Minibinder design against a Paraclostridium fatty acid-binding protein

A helical tyrosine was the landmark of the binding site on this fatty acid-binding protein from Paraclostridium sp. AKS73. It lay beside a strand that offered its backbone for pairing with the 76-residue minibinder. All structures and outcomes described here came from computation, and none was measured.

Target sequence: MSDLKIICDSLADIPENLVKLYDIEVIPLTIIINDTEYKDGKNLTNEEFYKLIKECDEIPKTSQATYAQFEEIFKKYLERGKKILYISGSSKVTGTYQSAMITKNDLQGEIHIFDSLNLSYGCGAQVVTACEMNEEGKSIEEIIKKLEEIRDNILVLFAVDNLDYLKRVEGYQHQRLQ

Starting binder: GRSRPRVHVFIFLEPTDDPDTVYVTFVLWDLEPDGRLRIVHLQLRVPRDIDPAALEAEKRRFERAAMEILEEVRRQ

Folding the sequences together gives this model.
């Protein structure tokens, strides 16, 4: 098995069967809109989220994972002899990326922090691609290079109730995060 | 592992405001060799007791339509 541990946050919206298949460590985050905290995937449907954003001037934010959470998780895998790749939800939305970077700088071991610059399926696809490449035996350098190519070239299209509507509406999630 | 698939299709289920229905979200990821990642998703509200065969048919319809849309996007 690979000596690389892949970690992400819950903003990646990865299907549970893939989380289990690749043994991905997922850091739970919450969504904050108008100073109200929502747990990602539990307290807020996509429809409710969209409605809140339309009615509100504030861009959604997340709770950030703390230094202590990253320290615990990174140390756990470093003590097992693992190299670490953490793929973060967009640094433009969450401070979690910065918390991970600060924690990495205080620890000894091979830790790679990658800013996906995406949320939801755009981030999740990057995580799953990294997992697939790791299973193929690709190096961490090859994986990061591929993720950099993907990160800059994502198009997301979203529809409700009818794919014909989809042809008229471009990458809803991508547009609302710009 | 063996070769990784270029296209992934997933189904997500989420509660609605009505206990007799659920949201079904079909998601397709298409990763091209040059690093272009295209994601299509469609959310439907369906009866909670929807026939599995009907759901599979909707998934197949989504797959075909999503791939057609992505091919059109590539030509532009």
């Amino acid at each position: 098995m690979s000596d690389l541990k892949i970690i992400c946050d819950s903003l990646a919206d990865i299907p549970e069967n893939l989380v289990k298949l690749y043994d991905i460590e997922v850091i739970p985050l919450t969504i904050i809109i108008n100073d109200t905290e929502y747990k990602d995937g539990k307290n807020l449907t996509n429809e409710e989220f969209y409605k809140l954003i339309k009615e509100c001037d504030e861009i959604p934010k997340t709770s950030q994972a703390t230094y202590a959470q990253f320290e615990e998780i990174f140390k756990k895998y470093l003590e097992r002899g693992k190299k670490i790749l953490y793929i973060s939800g967009s640094s433009k939305v969450t401070g979690t990326y910065q918390s991970a970077m600060i924690t990495k700088n205080d620890l000894q071991g091979e830790i790679h922090i990658f800013d996906s610059l995406n949320l939801s399926y755009g981030c999740g696809a990057q995580v799953v691609t990294a997992c697939e490449m790791n299973e193929e035996g690709k190096s961490i350098e090859e994986i990061i290079k591929k993720l950099e190519e993907i990160r800059d070239n994502i198009l997301v299209l979203f529809a409700v109730d009818n794919l014909d509507y989809l042809k008229r509406v471009e990458g809803y999630q991508h547009q609302r995060l710009q | 592992g063996r070769s990784r698939p270029r296209v992934h299709v997933f189904i997500f289920l989420e509660p609605t405001d009505d206990p007799d229905t659920v949201y079904v979200t079909f998601v397709l990821w298409d990763l091209e060799p040059d690093g272009r990642l295209r994601i299509v998703h469609l959310q439907l509200r369906v009866p909670r007791d929807i026939d599995p065969a009907a759901l599979e048919a909707e998934k197949r319809r989504f797959e075909r339509a999503a791939m057609e849309i992505l091919e059109e996007v590539r030509r532009q």

That tyrosine, target Y121, met binder F12, V27, I39 and H41. The binder's third strand paired with target N153 to D161, and its helix reached target L163 and L166. Each candidate was built on the current lead, initially the starting binder, and compared with it. Substitutions always refer to the binder.

F12Y+R36P altered a phenylalanine resting against target P15 and Y121 and an arginine lying on target N153. Predicted binding was weaker, and the complex could not be modelled reliably. Proline may have strained the third strand, or the added hydroxyl may have suited its nonpolar surroundings poorly.

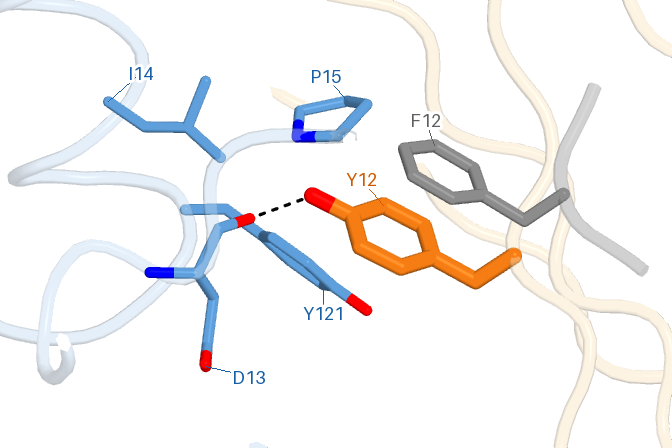
F12Y near target P15 and Y121, with the old side chain gray, the new one orange and target residues blue. Only one of the repeated predictions is pictured each time, with dashes for its possible hydrogen bonds; the text goes by what most predictions agree on, which may be fewer bonds.

L37A+A66F changed a leucine nestled among target A125, I150 and I154 and a helix alanine that grazed target L163. Computed binding went down sharply, leaving no trustworthy placement. A hydrophobic cavity at 37, crowding at 66, or both could have been responsible.

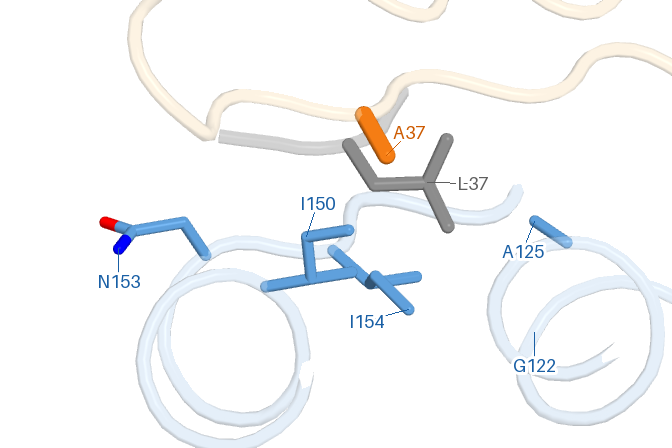
L37A with target A125, I150 and I154.

I69F replaced a helix isoleucine in contact with target L166. It was computed to be unfavorable, and the binding mode became uncertain. The rigid ring was perhaps too bulky for this spot.

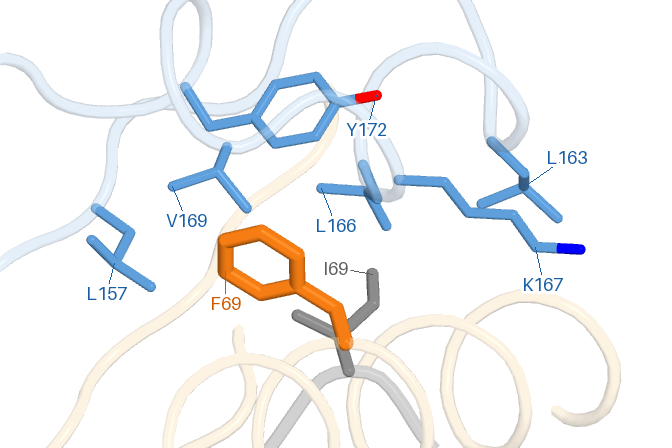
I69F with target L163 and L166.

R2Y changed a loop arginine that only brushed target E136. Predicted binding was about the same, so the lead stood. The tyrosine settled against target M133, while binder Y23 lost its hydrogen bond to target E47. This peripheral position seemed to matter little.

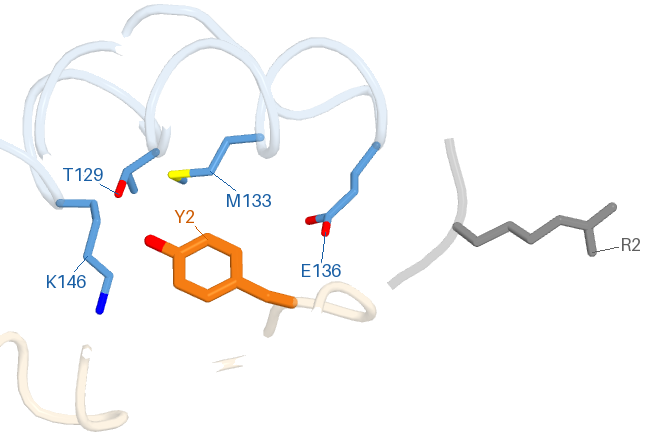
R2Y near target M133 and E136, with the old binder laid onto the new pose.

R38K replaced an arginine that lay against target L155 and hydrogen-bonded to the backbone of target N153. Computed binding held roughly level, and the substitution was not kept. Lysine retained the L155 contact without the hydrogen bond, suggesting that bond was dispensable. Elsewhere, binder E68 gained a salt bridge to target K167, and binder Y23 lost its bond to target E47.

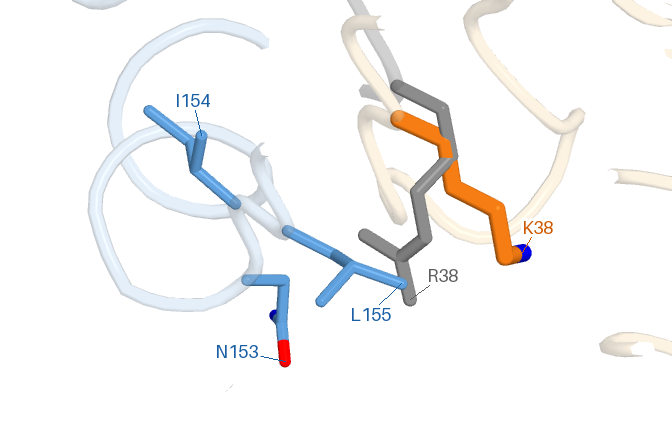
R38K with target N153, I154 and L155.

R36Q+I69V altered the residues touching target N153 and L166, respectively. The candidate was inferior by the score and had no dependable modelled arrangement. Valine may have covered the target leucine less well, though the glutamine could equally have contributed.

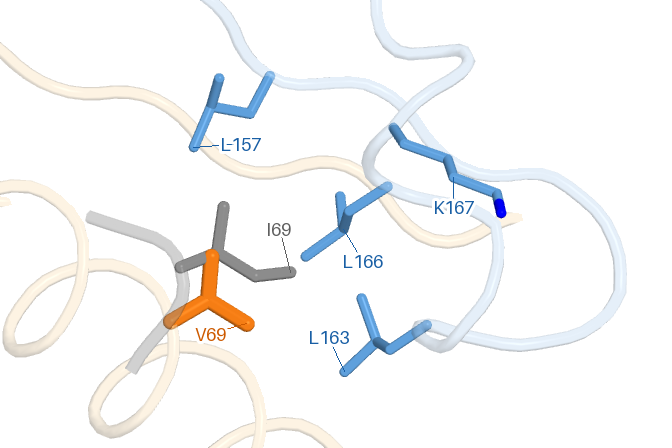
I69V with target L163 and L166.

G35S added a side chain where glycine had only skimmed target K146, E149, I150 and N153. It was predicted to boost binding and became the current lead. The serine hydrogen-bonded to K146 and E149 and sat against E149 and I150. A small hydroxyl probably suited this charged rim, outweighing a few lost contacts such as binder F62 with target L163.

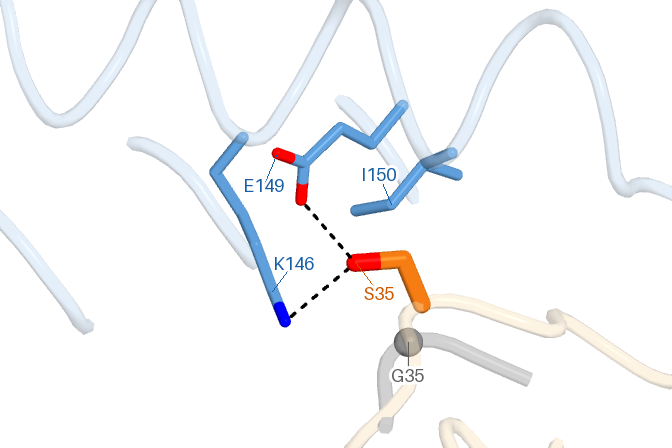
G35S with target K146, E149 and I150.

L37V+I39L reshaped two residues of the paired strand: L37, lodged among target A125, I150 and I154, and I39, against target Y121 and V156. Predicted binding was much weaker, with no reliable docking. Both stayed hydrophobic, so at least one position probably depended on exact size or branching.

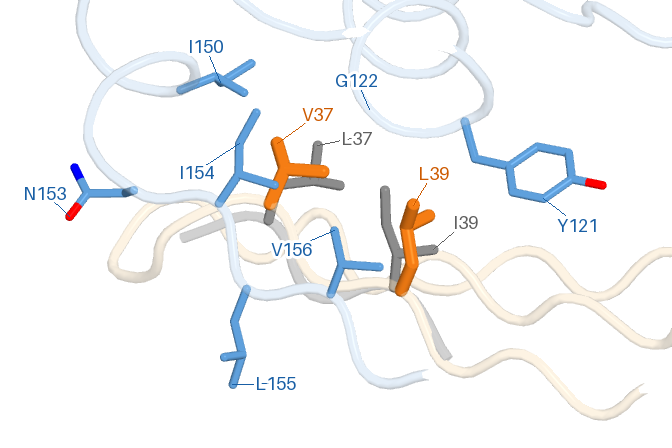
L37V+I39L near target Y121, I150, I154 and V156, with the variant laid onto the earlier design's pose.

R4F replaced a loop arginine that touched target E132, formed a salt bridge with target E136 and sat near the like charge of target K146. The score was essentially unchanged, and arginine stayed. The ring lay along target E132, E135 and E136. New surface contact and relief from repulsion may have offset the lost salt bridge.

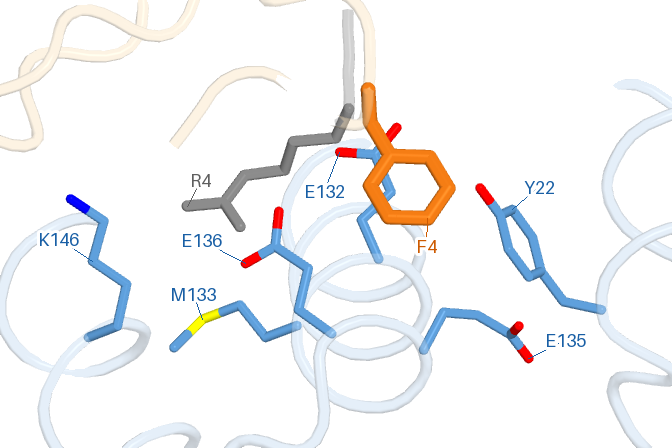
R4F with target E132, E135, E136 and K146.

Q43K+L44K changed the end of the third strand, where Q43 paired through its backbone with target A159 and D161, and L44 touched target D161, N162 and L163. Computed binding went up, making this the current lead. K43 kept the pairing, and K44 contacted only D161. Binder L42 gained contacts with target D161 and N162, and binder F62 regained target L163. Positive charge near the aspartate may have helped, although no salt bridge appeared and neither lysine was tested alone.

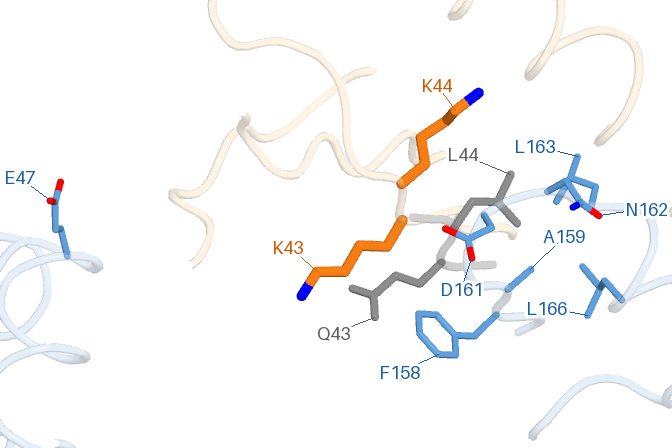
Q43K+L44K with target A159, D161, N162 and L163.

A66Q enlarged the helix alanine at the fringe of target L163. It was predicted to diminish binding greatly. The glutamine made only glancing contact with target A159, while binder L42 lost target N162 and L163, and binder K43 lost its backbone bond to A159. A larger side chain here probably pried the strand end away, which would also fit the earlier result with A66F.

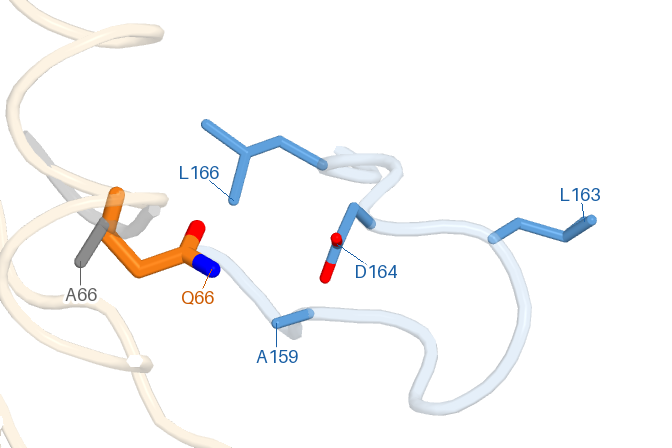
A66Q with target A159, L163 and L166.

F10H+L31A changed a phenylalanine on target P15 and a leucine on target I150. The pair was computed to be strongly unfavorable, and the binder's position was left unresolved. Each substitution reduced hydrophobic surface, a plausible cause, but their shares could not be separated.

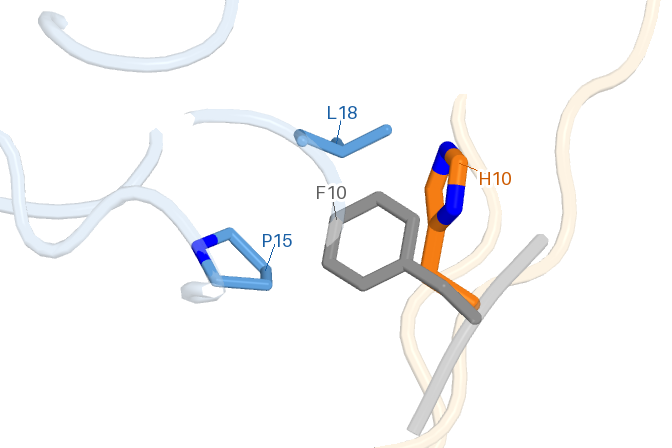
F10H with target P15 and L18.

R38Y+H41E replaced the arginine at target L155 and N153 and a histidine that touched target Y121 and F158 while pairing with target L157 and A159. The candidate was superior by the score and became the current lead. Y38 lay on L155 without the hydrogen bond to N153, and E41 preserved the histidine's contacts. Binder F10 and W29 now reached target Y121, and binder S35 gained a backbone bond to target N153, though binder F12 lost target I14. Closer seating around Y121 may explain the gain, which could not be assigned to either substitution.

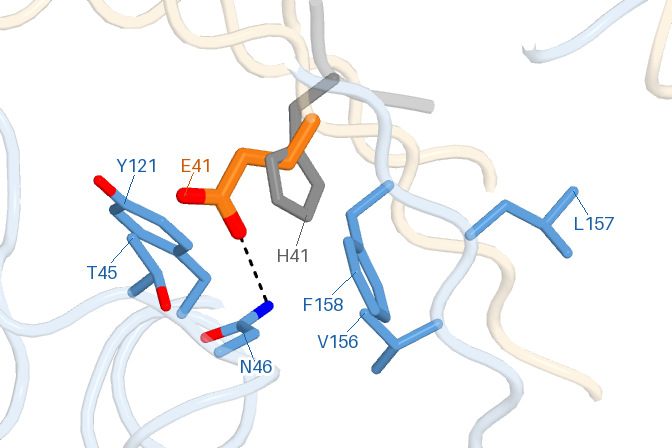
H41E with target Y121, L157 and F158.

R75A shortened a helix arginine with no lasting target contact. Predicted binding hardly moved, and the lead was retained. The alanine also stayed clear of the target, consistent with a position outside the interface. Binder I39 and E41 picked up target Y172, while binder W29 lost target Y121.

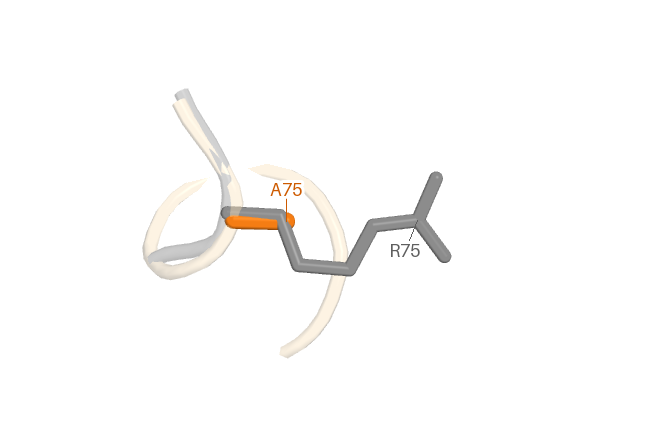
R75A, with the old binder laid onto the new pose and no target residue close enough to draw.

F12W+I69V changed the phenylalanine against target P15 and Y121 and the isoleucine against target L163 and L166. Computed binding went down. W12 touched target D13 instead, and V69 kept only L166. The binder also lost the R4 salt bridge and the L31 and S35 contacts with target I150. The larger ring may have shifted the binder, while the shorter valine likely gave up useful packing.

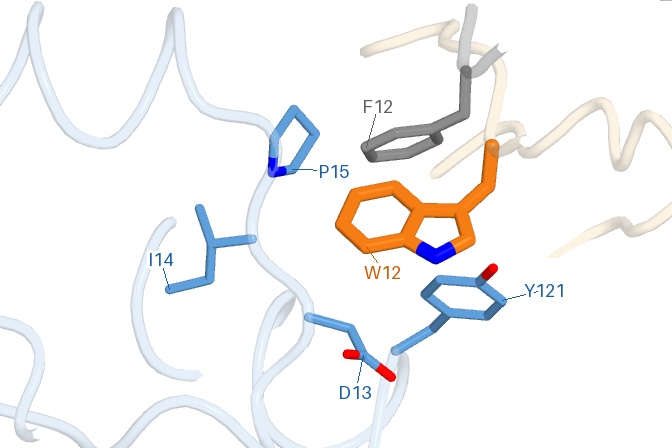
F12W with target D13, P15 and Y121.

The best design overall carried G35S+R38Y+H41E+Q43K+L44K. Its predicted binding was far stronger than that of the starting binder, and its interface was modelled with confidence.

Final binder: GRSRPRVHVFIFLEPTDDPDTVYVTFVLWDLEPDSRLYIVELKKRVPRDIDPAALEAEKRRFERAAMEILEEVRRQ

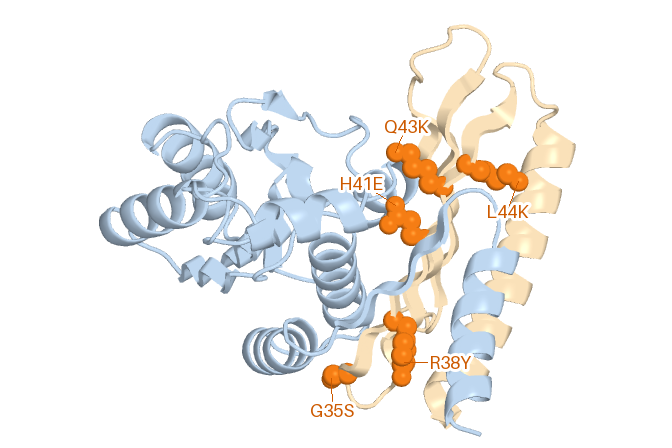
The final complex, with the target pale blue, the binder pale orange and side chains that differ from the start as orange spheres.

The predictions favored a binder whose strand paired with target N153 to D161 through residues 37, 39, 41 and 43, backed by closely fitted hydrophobic side chains. Binder L37 and L31 covered target I150, binder F10, F12, V27, W29 and I39 gathered around target Y121, and binder L42, F62 and I69 covered the patch at target L163 and L166. They also favored a small hydrogen-bonding serine at 35 and, as pairs, tyrosine 38 with glutamate 41 and lysines at 43 and 44. Positions 2, 4 and 75 tolerated the changes tried. The clearest things to avoid were bulk at 66 and an aromatic ring at 69. Changes at binder 10, 12, 31, 36, 37 and 39 also accompanied weaker predicted binding, though each was tested only alongside another substitution.